User: What surface of the target does the binder cover?

Advisor: It covers a patch of helices and adjoining loops, with aromatic side chains among polar ones, on an HTH hxlR-type domain-containing protein from Eubacteriales. All structures and binding changes here come from a model's predictions for each variant, with nothing measured.

User: These are the starting sequences.

Target: MNKDLLEIKCNVGIANVVMQGKWKFAIIHFLSQKTMRFGELHRALPNIRQGYLTQKLRELENYGLVHREVYKEVPPRVEYSLTDIGREFLPVTQAMEKWGKKYNELLRETFEEKGSE

Minibinder: SDDDDDGEGGEEARQIADFKFMGLMFQAVKEAKKNGFTFDEEIDLAREITANWDDKMSAEEQEELLRKALRKVLEKRAAKQ

Folding the sequences together gives this model.
Amino acid sequence: MNKDLLEIKCNVGIANVVMQGKWKFAIIHFLSQKTMRFGELHRALPNIRQGYLTQKLRELENYGLVHREVYKEVPPRVEYSLTDIGREFLPVTQAMEKWGKKYNELLRETFEEKGSE
Amino acid sequence: SDDDDDGEGGEEARQIADFKFMGLMFQAVKEAKKNGFTFDEEIDLAREITANWDDKMSAEEQEELLRKALRKVLEKRAAKQ
Repeated sequence: MNKDLLEIKCNVGIANVVMQGKWKFAIIHFLSQKTMRFGELHRALPNIRQGYLTQKLRELENYGLVHREVYKEVPPRVEYSLTDIGREFLPVTQAMEKWGKKYNELLRETFEEKGSE
Repeated sequence: SDDDDDGEGGEEARQIADFKFMGLMFQAVKEAKKNGFTFDEEIDLAREITANWDDKMSAEEQEELLRKALRKVLEKRAAKQ
């Protein structure tokens, strides 16, 4: 778990750091439904490069949102799962999407109505 | 012209593109729940969206991508009867 987050006193600031990036929602969504191995997750998200997916999974693990378990069998099996606090990320994204939809409607009204300049 | 930090405008555009993708995936999850998709069907939907995603897509192109992806998953479901 990443102790550097303790240096951020603002709760909104902590959430903002955690939510950055375009792939985190999809990763968290799939892990909210079942424990997955790297290959299963990568097959769901084929345009993400494997090294980048590894980096994102480690980032989410360091934030405490994802749990990485290594089973000592031959060959070793590595599984990723969502923590309880990681699961609470999804309602936050729903609130953001709702606000963004309203804001997008405002943008469309502003630019489409005056696009005859 | 070595003000190498004009990335502020580019950074905002990149963040906007990132949120477009996140938003489309969020909509896909809502549609999957509405249609009662299985986990495998959700994977198929996500694969179709991510494979065809382009950061420069307009709102209309994004909406069309989602609709086409949904149609493909539903057609595959119907073929499995």

Each round mutates the template, the best design so far. What does R47K do in the binder's second helix?

Advisor: The predicted effect is neutral, so the template stays. Arginine hydrogen-bonds to the backbone of target R43 and touches R43, A44 and P46. Lysine keeps the P46 contact, and a backbone-to-backbone hydrogen bond with A44 may offset the losses.

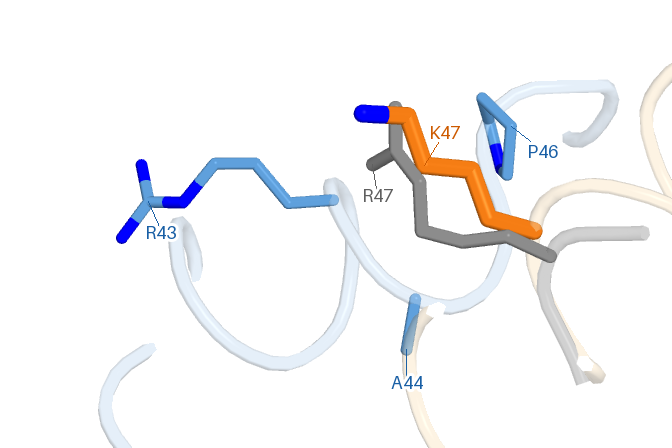
R47K beside target R43, A44 and P46, with the old side chain gray, the new one orange and target residues blue. In every panel, a dashed line is a polar contact in that particular model; the text follows the consensus of the predictions, so the two can differ.

User: What about F39K+A59E?

Advisor: The pair is predicted to destabilize the complex, and the model cannot place the binder reliably. F39, in helix 2, rests against target F30, Q33, K34 and M36, while A59, in helix 3, has no lasting contact. A charge on that partly greasy patch may be costly, though neither mutation is tested alone.

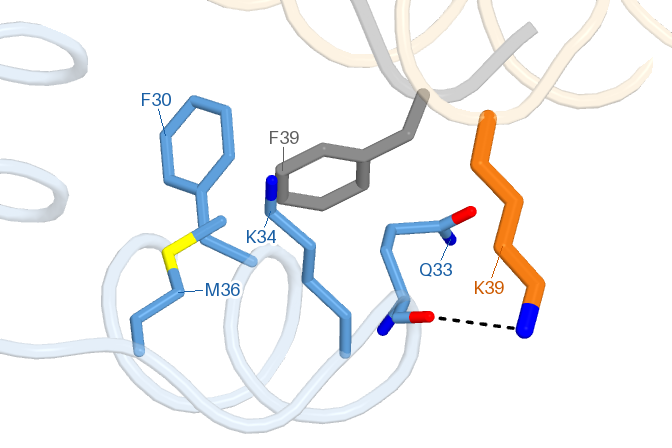
F39K with target F30, Q33, K34 and M36.

User: And T50L, in helix 2?

Advisor: It is a predicted loss. Threonine sits against target W23, L45 and P46, and its backbone hydrogen-bonds to N47. Leucine yields no dependable binding arrangement, so there are no new contacts to explain why.

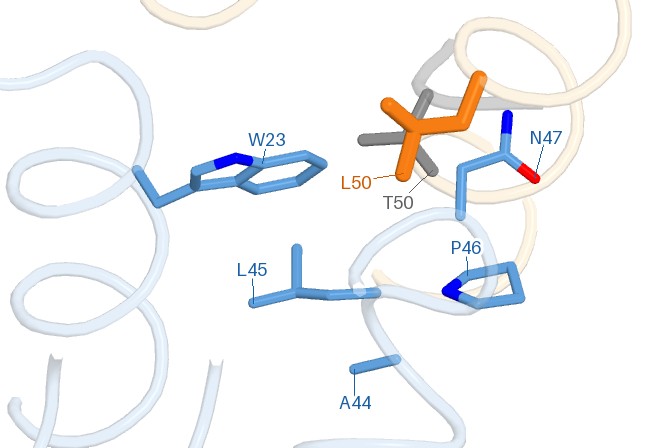
T50L with target W23, A44, L45, P46 and N47.

User: How does F26M+F39L fare?

Advisor: It is predicted to bind more tightly and becomes the template. In helix 1, M26 keeps phenylalanine's contacts with target F25, T93 and E97 but drops Q94. L39 touches the same residues as F39. Binder M22 also reaches target T93, while binder E42 loses its hydrogen bond to Q33. Aliphatic side chains may fit more easily than rings, but the credit belongs to the pair.

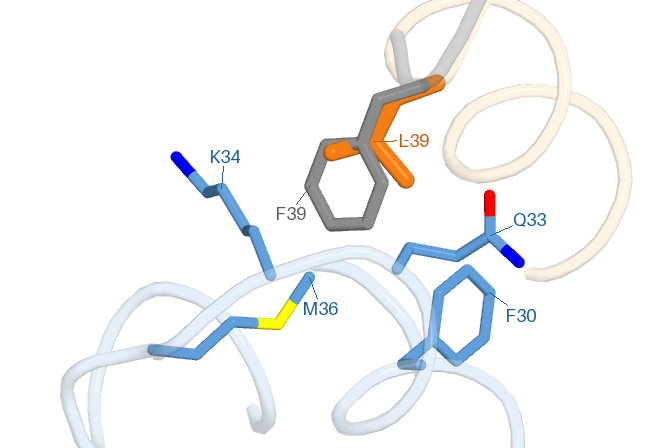
F39L with target F30, Q33, K34 and M36.

User: What happens with M26H?

Advisor: The variant is a poorer predicted binder. Histidine still meets target F25 and E97 but loses T93. A polar ring probably follows this surface less well than flexible, nonpolar methionine.

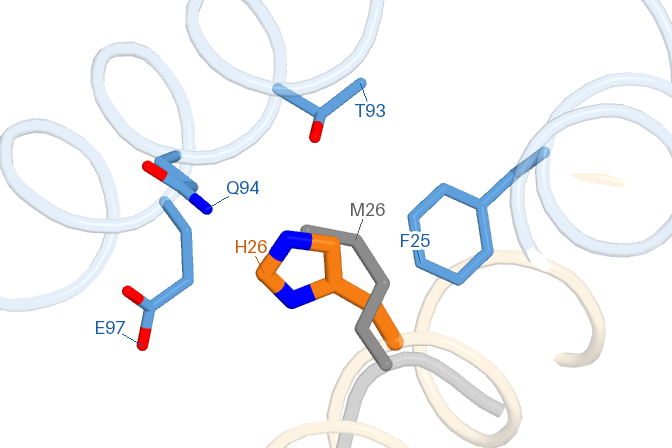
M26H with target F25, T93, Q94 and E97.

User: And F21L+A51H?

Advisor: This brings a large predicted loss, with no trustworthy placement of the binder. F21, in helix 1, lies against target K22 and W23, while A51, in helix 2, only grazes N47. Losing the aromatic contact could matter, but histidine's share is unknown.

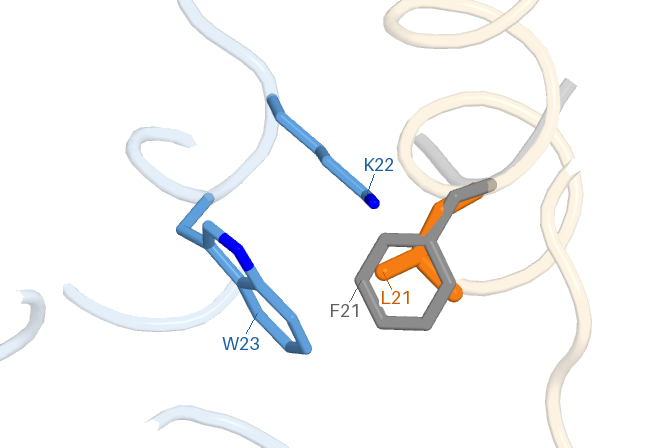
F21L with target K22 and W23.

User: What does V29I+L39F do?

Advisor: It is predicted to bind more weakly. I29, in helix 1, touches target F25 and H29 as valine does, and F39 keeps leucine's partners. Both mutations add bulk, but the unchanged contacts do not explain the result.

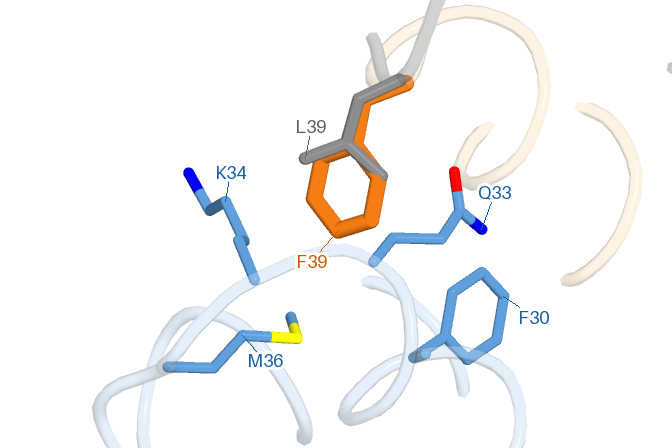
L39F with target F30, Q33, K34 and M36.

User: How about A46S, in helix 2?

Advisor: A46S is predicted to stabilize the complex and joins the template. Serine keeps alanine's contact with target F30 and adds a hydrogen bond to the backbone of A44. Its hydroxyl likely helps by supplying a polar partner in very little space.

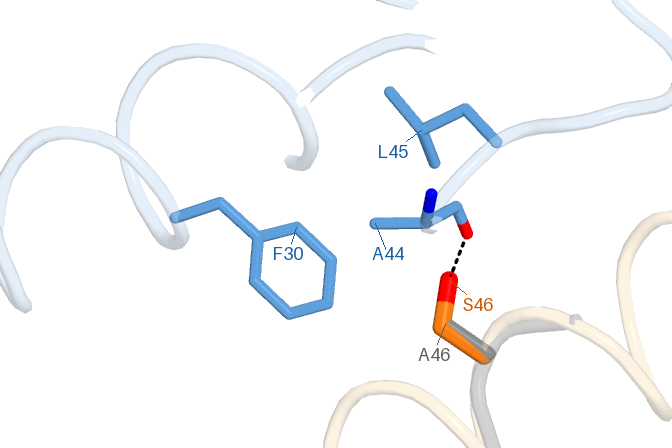
A46S with target F30, A44 and L45.

User: And K30S, in helix 1?

Advisor: Predicted binding is about the same, and the template stays. Lysine forms a salt bridge with target E97, whereas serine makes no consistent contact. The bridge apparently adds little, as is common when water competes for the charges.

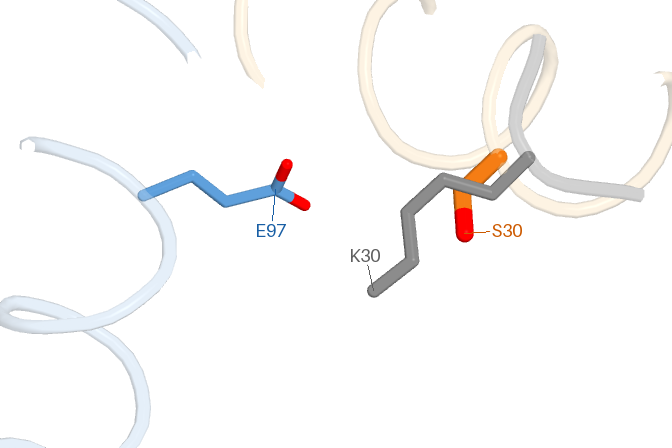
K30S with target E97.

User: What does T50I do?

Advisor: It gives a predicted gain and is carried forward. Isoleucine keeps threonine's contacts with target W23, L45, P46 and N47, although the backbone hydrogen bond to N47 goes, as does binder R47's contact with A44. Isoleucine branches near the backbone like threonine, but is wholly nonpolar. That shape may suit this hydrophobic site better than leucine's, though leucine was tried on an earlier template.

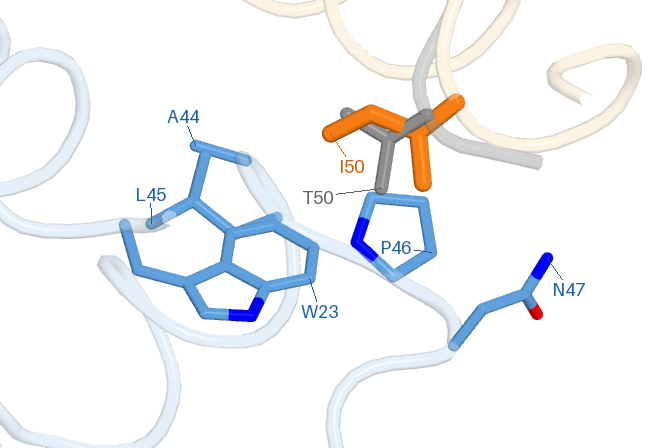
T50I with target W23, A44, L45, P46 and N47.

User: What about K30S on this template?

Advisor: The predicted effect is again neutral. Serine gives up the salt bridge to target E97 with nothing in its place, and the template keeps lysine.

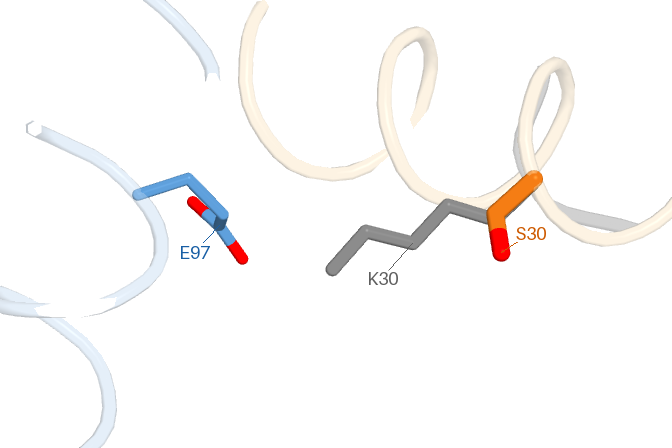
K30S with target E97.

User: And R47K on this template?

Advisor: Here the predicted effect is negative. Lysine touches target R43 and P46 as arginine does, but lacks the hydrogen bond to R43's backbone. The A44 backbone bond seen in the first round does not appear, which may be why the same mutation now has a cost.

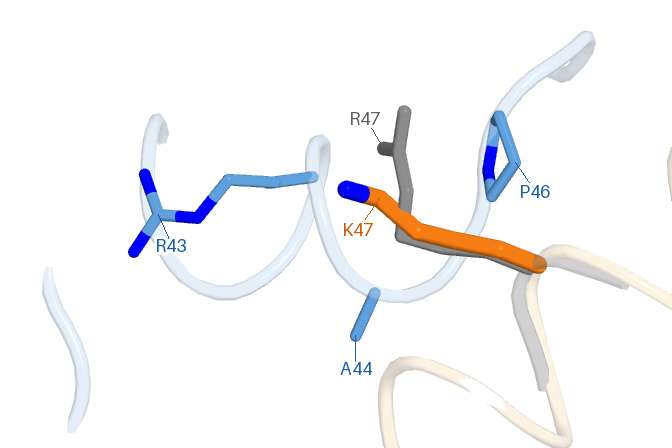
R47K with target R43, A44 and P46.

User: How does D18W+E42M fare?

Advisor: It is predicted to destabilize the complex greatly, leaving the binder's position uncertain. D18, in helix 1, touches target K22, and E42, in helix 2, hydrogen-bonds to H29. Crowding by tryptophan, the loss of two negative charges, or both could be responsible.

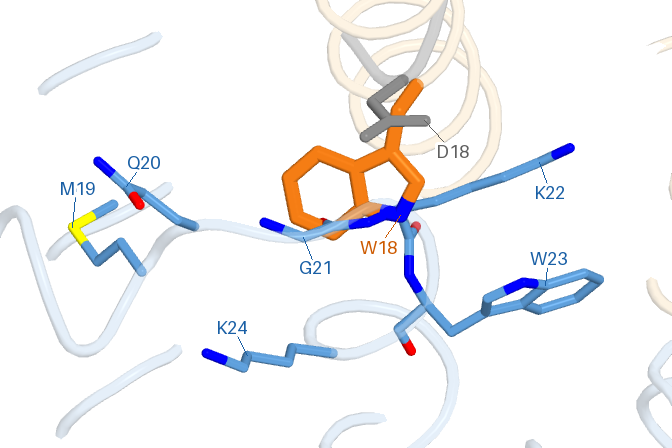
D18W, overlaid on the template's pose, with target M19, Q20, G21, K22, W23 and K24.

User: What about E42S by itself?

Advisor: The variant is predicted to bind more weakly. Serine loses the hydrogen bond to target H29 and only brushes F30, although binder R47 regains contact with A44. Glutamate's reach and hydrogen-bonding ability both seem useful here.

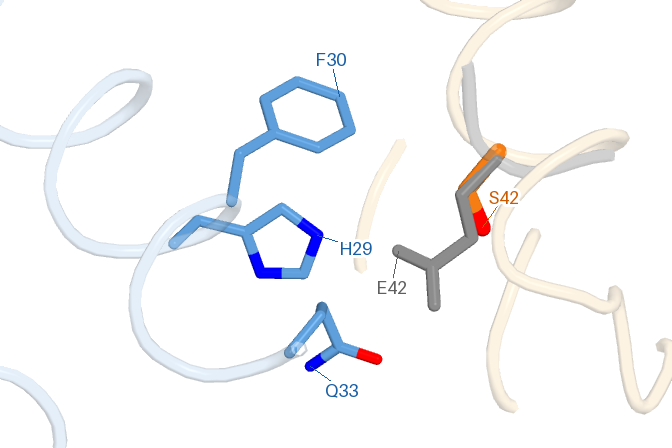
E42S with target H29, F30 and Q33.

User: And D18W+E42W?

Advisor: This is a far poorer predicted binder, with no reliable bound arrangement. Bulky rings replace the acids that meet target K22 and H29. Both pairs containing D18W fare badly, but each also removes E42, so D18W cannot take the blame alone.

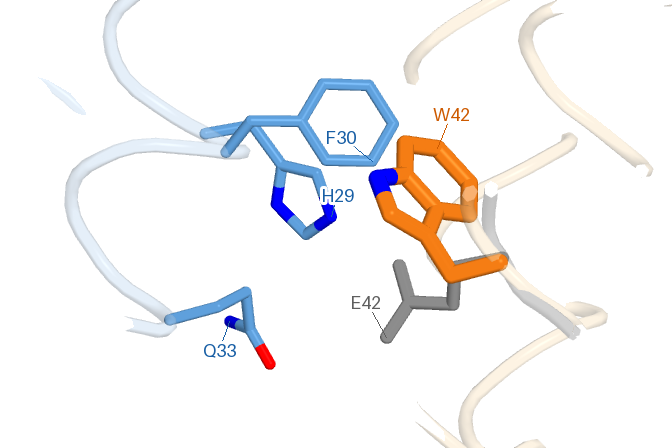
E42W, overlaid on the template's pose, with target H29, F30 and Q33.

User: What does K30M do?

Advisor: It makes little predicted difference and is not kept. Methionine trades the salt bridge for a glancing contact with target E97. As with serine, the charge seems dispensable.

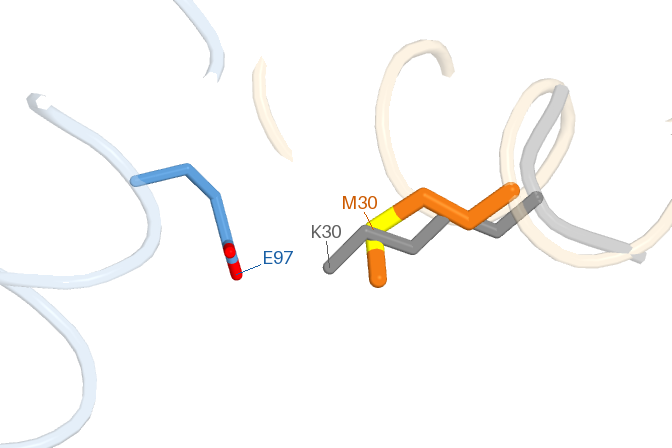
K30M with target E97.

User: How about A51L?

Advisor: The predicted effect is positive, and L51 enters the template. Alanine hardly reaches target N47, whereas leucine settles against P46, while binder I50 loses its N47 contact. Covering more of the nonpolar proline ring plausibly accounts for the improvement.

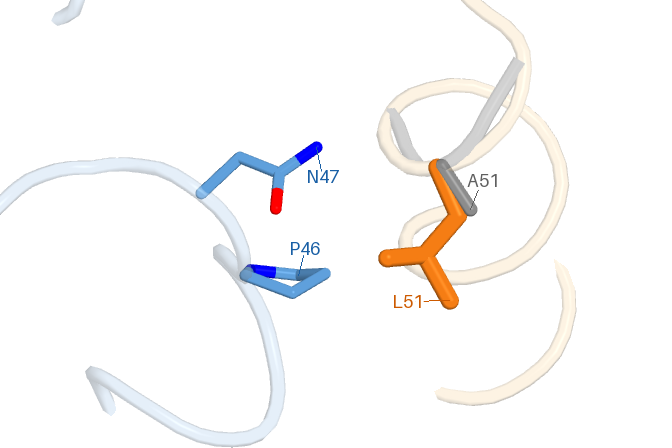
A51L with target P46 and N47.

User: And I43A, in helix 2?

Advisor: I43A is a predicted loss. Isoleucine spans target F30, R43 and A44, but alanine reaches only A44, and binder R47 no longer leans on R43. The smaller side chain probably leaves a gap.

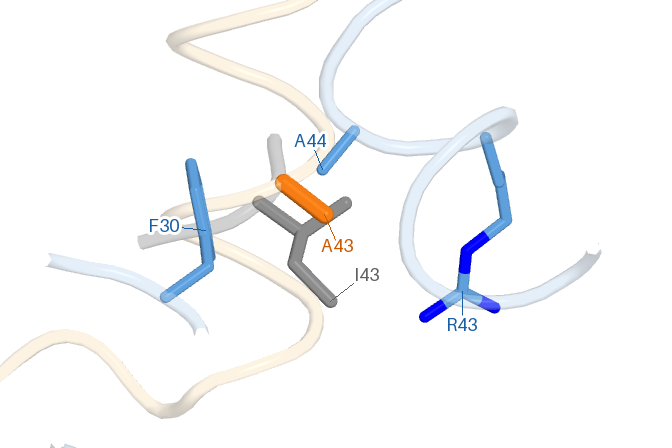
I43A with target F30, R43 and A44.

User: Which design is best overall?

Advisor: The template carrying F26M+F39L+A46S+T50I+A51L is a far better predicted binder than the start, and its interface is modelled with confidence.

Final binder: SDDDDDGEGGEEARQIADFKFMGLMMQAVKEAKKNGFTLDEEIDLSREIILNWDDKMSAEEQEELLRKALRKVLEKRAAKQ

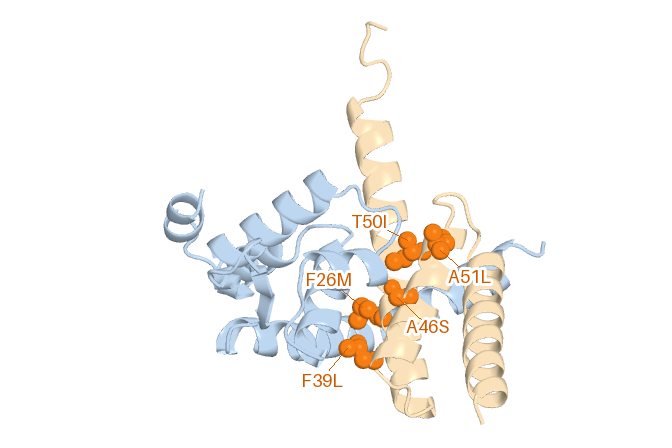
The final complex, with the target pale blue, the binder pale orange and side chains that differ from the start as orange spheres.

User: So what does this target want from a binder?

Advisor: The predictions favor nonpolar side chains of the right shape along two binder helices. In helix 1, F21 meets target K22 and W23, while M22, M25, M26 and V29 gather around target F25. In helix 2, L39 and I43 cover target F30, I50 fits against W23, L45 and P46, and L51 adds cover on P46. M26 and L39 are supported as a pair, and the preference for F21 rests on a double mutation.

They also favor well-placed hydrogen bonds, from binder E42 to target H29, S46 to the A44 backbone, and R47 to the R43 backbone. Binder position 30 tolerates losing its salt bridge. The one between binder D55 and target K22 is untested.

The predictions argue against histidine at binder position 26, leucine at 50, shortening E42 or I43, and lysine at 47 in the later template. Lysine at 39, tryptophan at 18 and histidine at 51 are also suspect, though each appears only alongside another mutation.